Q: The target is a CdiI C-terminal domain-containing protein from Actinokineospora bangkokensis: MSTAHWQPQDYRNSWALALRELLAAEVVDSCLVTSITEPAMSNFISCWPLYRRGEKVHVQEALIFLDVLEVPFDEHRPWLSVRPRRTVSEDGLAISEWVTSVGDVREFARTLGTAEGGEVDDGLREDLRG

The starting binder is this nanobody, numbered sequentially along its chain: QVQLQESGGGLVQPGGSLRLSCAASGSTLRPVAMGWYRQVPGKERELVATIQSNGYTSFADSARGRFTISRGNAKNTVYLQMNNLKPEDTAVYYCWSLYRRGGFFQTWGQGTQVTVSS

A: Every structure and effect on binding here is a computed prediction, not a measurement.

Q: With the starting binder as the reference, what does F to D at position 59, in CDR2, do to binding?

A: Nothing notable; predicted binding holds steady, so the reference stays. F59 only grazes the target's V68 and E90, and D59 grazes V68, so there is probably little to lose. Elsewhere, the binder's Y56 loses its hydrogen bond to the target's Q60.

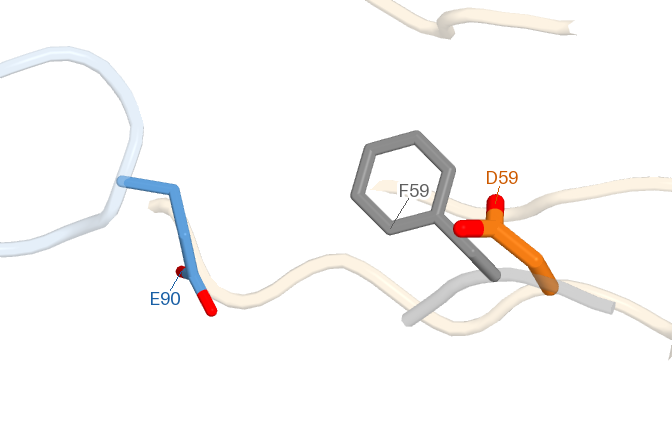
F to D at position 59 near the target's E90, with the old side chain gray, the new one orange and target residues blue. Each close-up shows one of several predicted models, with close polar atoms joined by dashes; a bond that most other predictions lack is treated as absent in the text.

Q: Could Q to K at position 52, also in CDR2, boost affinity?

A: No, it sharply reduces predicted binding. Q52 hydrogen-bonds to the backbone of the target's L63 and rests against L63 and F65. The lysine variant cannot be placed reliably, so its contacts are unknown.

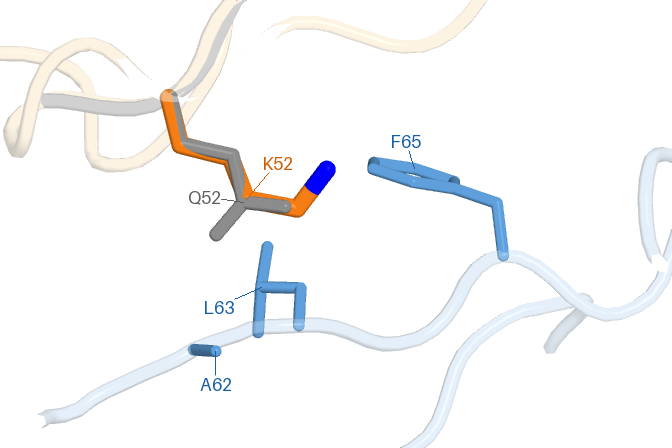
Q to K at position 52, overlaid on the reference pose, with the target's A62, L63 and F65.

Q: Is the variant with Q to Y at position 52 a stronger binder than the reference?

A: No, it is predicted to be far weaker, again without a dependable pose. A bulky ring may not fit where glutamine reaches the target's backbone.

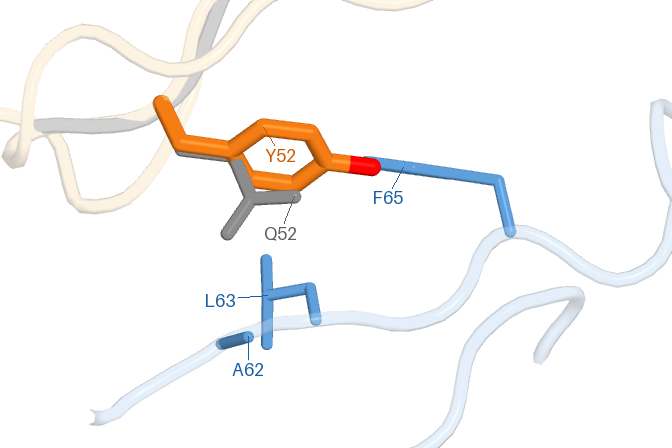
Q to Y at position 52, overlaid on the reference pose, with the target's A62, L63 and F65.

Q: What does Q to F at position 52 do?

A: It greatly weakens predicted binding and leaves the pose uncertain. Although the target's L63 and F65 are hydrophobic, a nonpolar ring apparently cannot replace glutamine beside them.

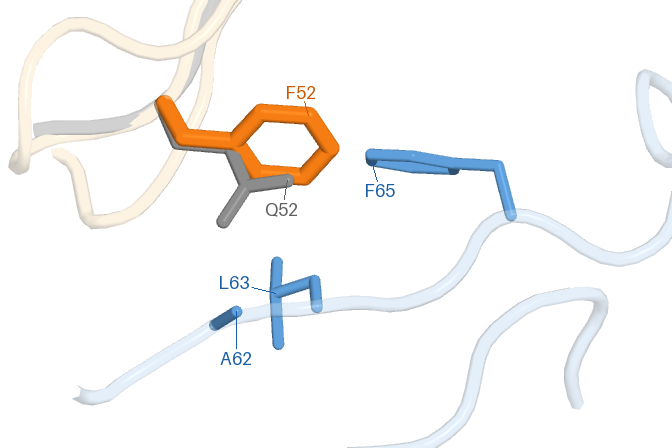
Q to F at position 52, overlaid on the reference pose, with the target's A62, L63 and F65.

Q: Could T to A at position 57, in CDR2, boost affinity?

A: No, it is predicted to reduce binding. Alanine keeps the backbone hydrogen bond to the target's R83 but loses threonine's hydrogen bond and packing with the target's E90, which probably explains the drop.

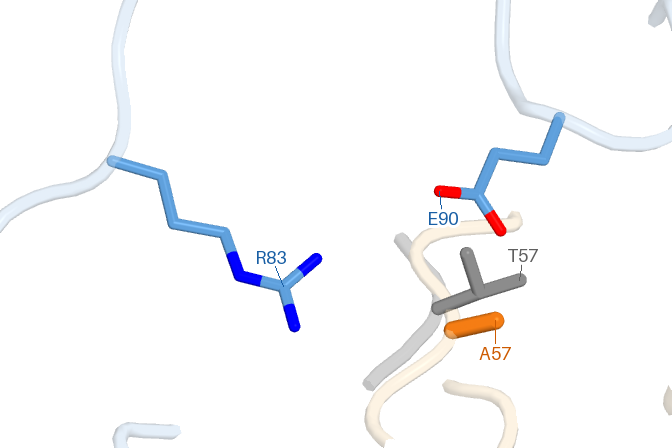
T to A at position 57, with the target's R83 and E90.

Q: Is the variant with Y to M at position 56 and T to N at position 57 stronger?

A: No, it is predicted to be equivalent and is not kept. Like tyrosine, M56 lies against the target's R83 and I95, while N57 still touches the target's E90. The side-chain hydrogen bonds to the target's Q60 and E90 disappear, suggesting that packing can suffice here.

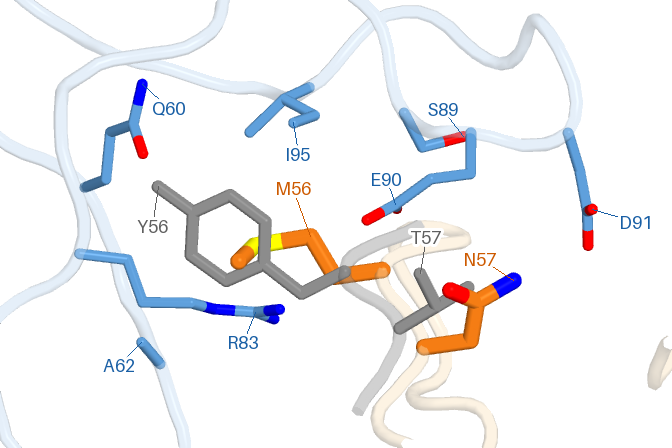
Y to M at position 56 and T to N at position 57, with the target's Q60, R83, E90 and I95.

Q: What do Y to K at position 56 and T to Y at position 57 do together?

A: They severely weaken predicted binding. No reliable pose shows what becomes of the contacts with the target's R83, E90 and I95, and neither edit can be blamed alone.

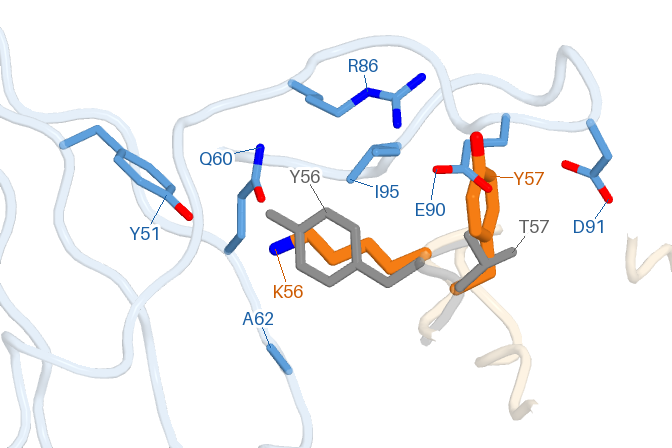
Y to K at position 56 and T to Y at position 57, overlaid on the reference pose, with the target's Q60, E90 and I95.

Q: Could G to L at position 55, in CDR2, with T to S at position 57 boost affinity?

A: No, the pair is expected to reduce binding. Glycine makes little contact, whereas L55 meets the target's S89 and L93. However, S57 lets go of the target's E90, and the binder's R71 loses its salt bridge to the target's D91. Those losses may outweigh the added packing.

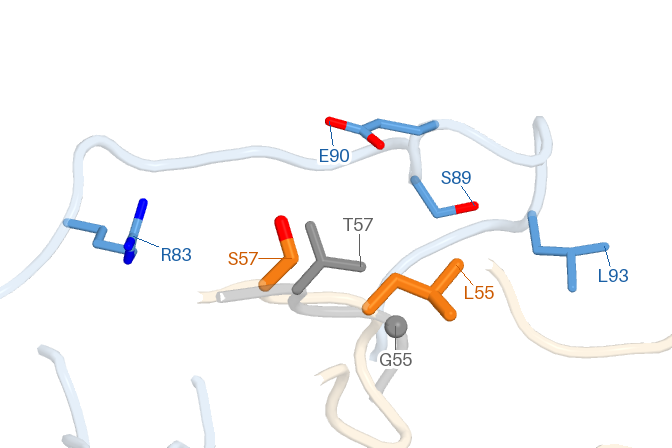
G to L at position 55 and T to S at position 57, with the target's R83, S89, E90 and L93.

Q: Is the variant with Q to E at position 52 stronger than the reference?

A: Yes, it is predicted to be stronger and becomes the reference. Glutamate, shaped much like glutamine, keeps the hydrogen bond to the target's L63 backbone and adds a salt bridge to the target's R83. That plausibly outweighs the hydrogen bonds to R83 lost by the binder's T57 and S58.

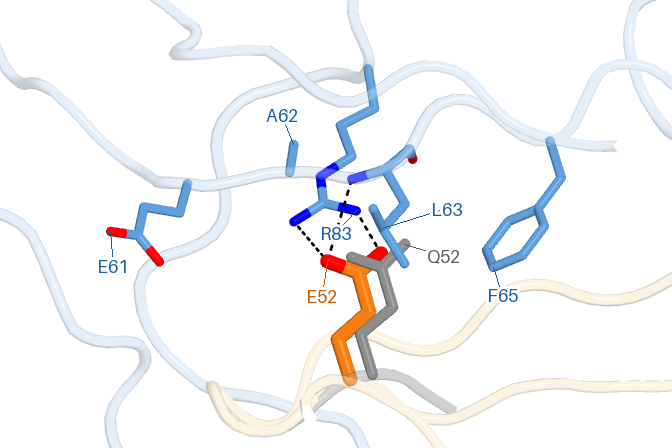
Q to E at position 52, with the target's L63, F65 and R83.

Q: What does Y to N at position 56 do?

A: It weakens predicted binding. In this reference, Y56 lies against the target's R83, R86 and I95 and hydrogen-bonds to its P84 backbone. The smaller asparagine touches R83 and bonds to R86 but loses I95 and P84. The binder's E52 also loses its salt bridge, and either setback could contribute.

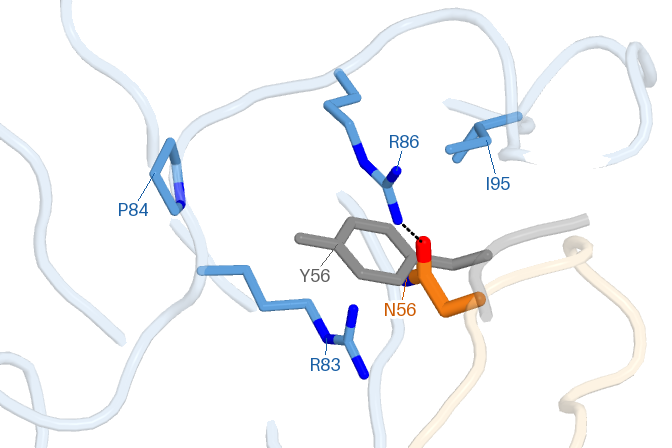
Y to N at position 56, with the target's R83, P84, R86 and I95.

Q: Could S to K at position 58, in CDR2, with F to Y at position 104, in CDR3, boost affinity?

A: No, a large drop is predicted. Position 58 moves from the target's F65 to its V68. Y104 gains a hydrogen bond to the target's S46 but leaves its F44, and the binder's E52 loses its bond to the target's backbone. Lost aromatic contacts may matter, though the edits' effects cannot be separated.

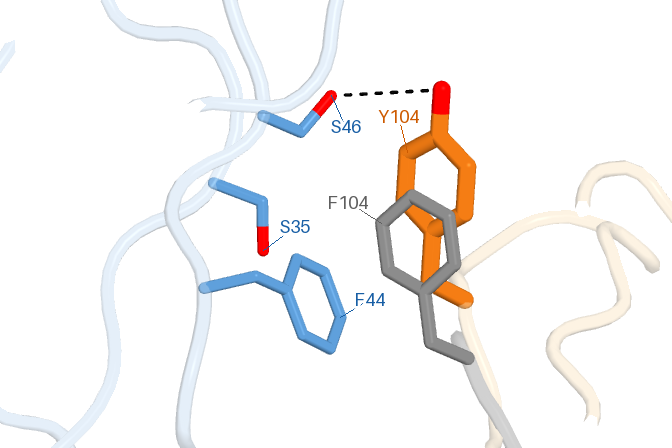
F to Y at position 104, with the target's S35, F44 and S46.

Q: Is the variant with T to V at position 50 and Y to R at position 56, both in CDR2, stronger?

A: Yes, it is predicted to be stronger, and both edits enter the reference. V50 sits against the target's F65 as threonine does, but with a wholly nonpolar side chain. R56 hydrogen-bonds to the target's Y51 and Q60 and lies along its A62 and I95. The binder's N54 gains a backbone-to-backbone hydrogen bond with the target's S96, while the binder's E52 loses its salt bridge. This variant alone cannot divide the credit.

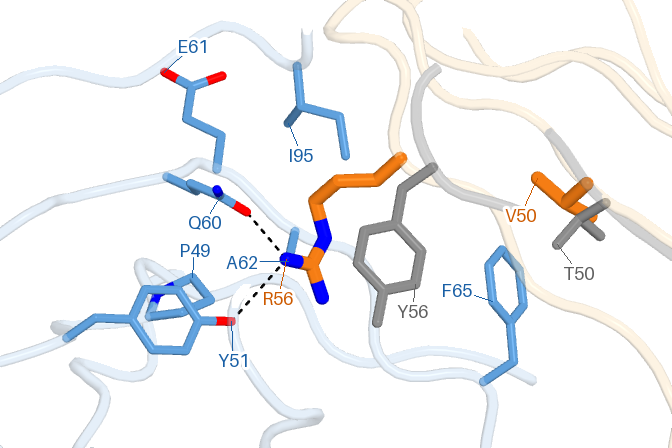
T to V at position 50 and Y to R at position 56, with the target's Y51, Q60, A62, F65 and I95.

Q: What do V to I at position 50 and R to K at position 56 do?

A: They greatly weaken predicted binding. I50 still meets the target's F65, but K56 makes neither of arginine's hydrogen bonds and touches only the target's I95. The pose shifts, and the binder's E52 and N54 lose their bonds to the target's backbone at L63 and E61. Extra bulk at 50, lost bonding at 56, or both could be responsible.

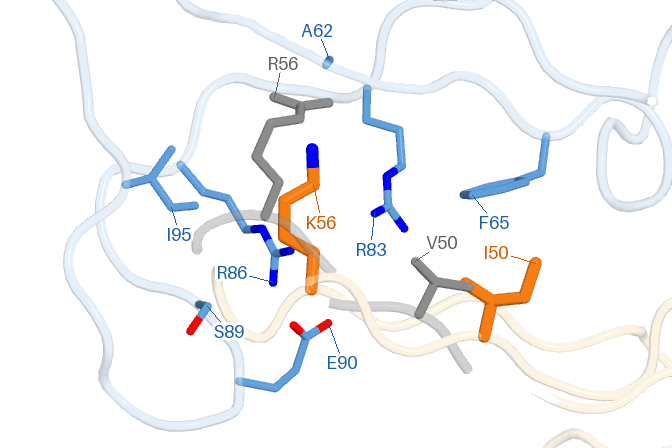
V to I at position 50 and R to K at position 56, with the target's A62, F65 and I95.

Q: Could S to N at position 58 boost affinity?

A: No, predicted binding stays level, so serine remains. Both side chains touch the target's F65, and asparagine's extra hydrogen bond to the target's R83 brings no clear predicted gain.

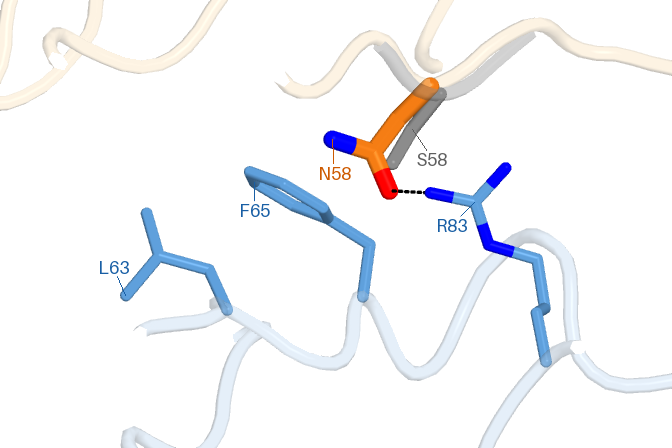
S to N at position 58, with the target's L63, F65 and R83.

Q: Is the variant with F to R at position 59 stronger?

A: Yes, it is predicted to be stronger and becomes the reference. Where F59 now rests against the target's E90, arginine forms salt bridges with both E90 and neighboring D91. The binder's T57 also gains a hydrogen bond to D91. A positive charge seems to suit this acidic loop.

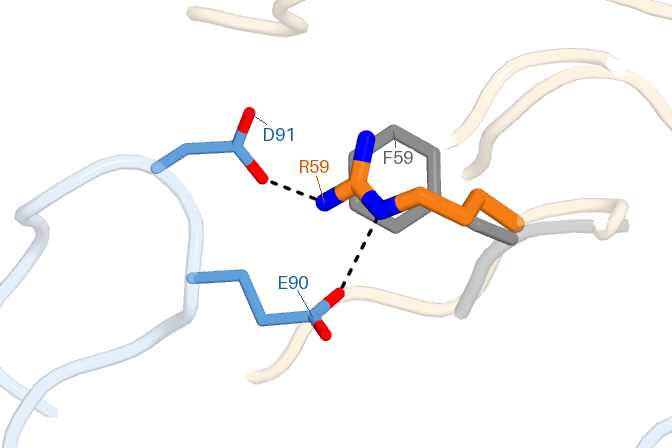
F to R at position 59, with the target's E90 and D91.

Q: What does L to W at position 98, in CDR3, do?

A: It weakens predicted binding. Leucine touches the target's F44 and L63, while tryptophan keeps only F44. The binder's F104 also loses contact with the target's F44 and S46, suggesting that the large ring crowds this patch.

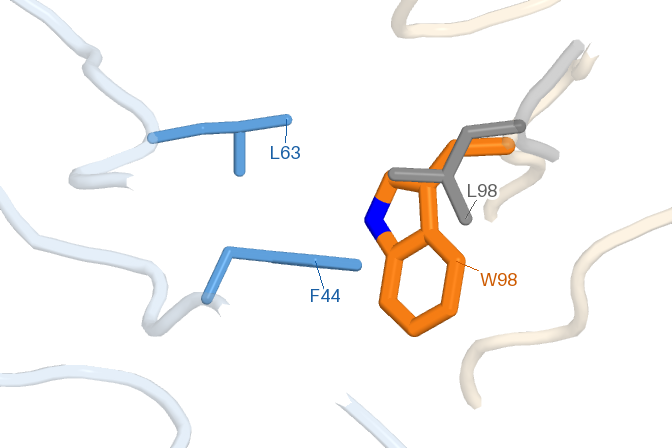
L to W at position 98, with the target's F44 and L63.

Q: Could R to Y at position 56 boost affinity in this reference?

A: No, it is predicted to reduce binding. Tyrosine lies against the target's R83 and I95 but lacks arginine's hydrogen bond to its Q60 and contact with its A62. The binder's T57 loses its backbone bond to R83, although the binder's E52 regains its salt bridge. With V50 unchanged, this indicates that arginine itself helps, despite sitting near the like-charged R83.

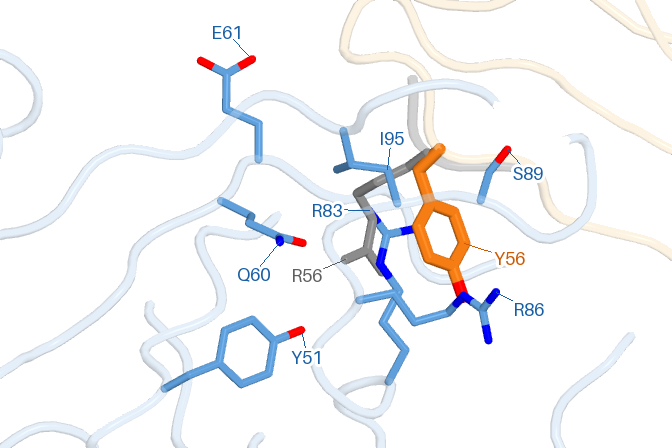
R to Y at position 56, with the target's Y51, Q60, R83 and I95.

Q: Is the variant with E to H at position 52 stronger?

A: No, it is predicted to be equivalent, so glutamate stays. Histidine still touches the target's L63 but loses the bond to its backbone and the contact with the target's A62. The contacts do not explain why this is tolerated.

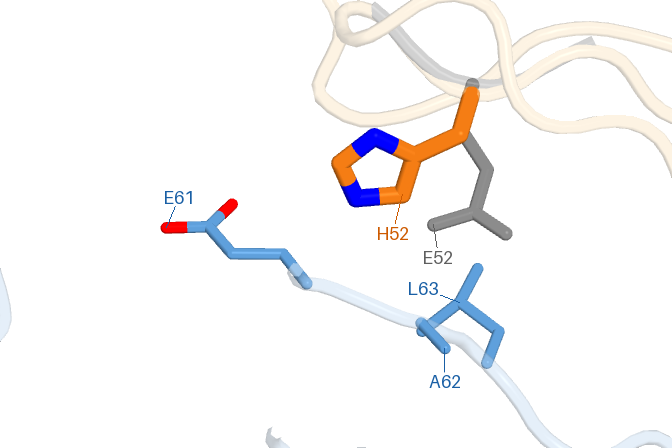
E to H at position 52, with the target's E61, A62 and L63.

Q: Which design is best overall?

A: The one carrying T to V at position 50, Q to E at position 52, Y to R at position 56 and F to R at position 59. It is predicted to bind far better than the start, with a confidently modelled interface: QVQLQESGGGLVQPGGSLRLSCAASGSTLRPVAMGWYRQVPGKERELVAVIESNGRTSRADSARGRFTISRGNAKNTVYLQMNNLKPEDTAVYYCWSLYRRGGFFQTWGQGTQVTVSS

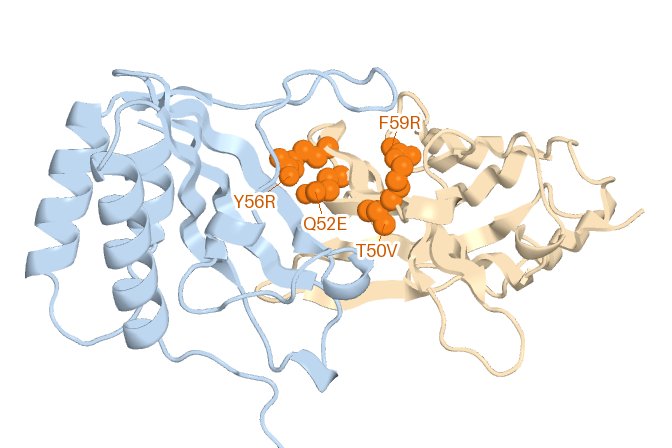
The final complex, with the target pale blue, the binder pale orange and side chains that differ from the start as orange spheres.

Q: What does this target want from a binder?

A: The predictions favor a largely polar CDR2 beside a hydrophobic patch. In CDR2, they favor arginine at 59 for the target's E90 and D91, arginine at 56 for its Q60, A62 and I95, and threonine over alanine at 57. At 52, beside the target's L63, glutamate beats glutamine, and histidine matches glutamate in the final setting. On the hydrophobic side, the binder's L47, V50 and W96 cover the target's F65, while the binder's W96, L98 and F104 gather around the target's F44.

The predictions disfavor lysine, tyrosine or phenylalanine at 52, asparagine at 56 and tryptophan at 98. Lysine at 56 or 58 also deserves caution, though it appears only in paired edits. An added hydrogen bond or a larger side chain does not reliably improve predicted binding, especially when neighboring contacts are lost.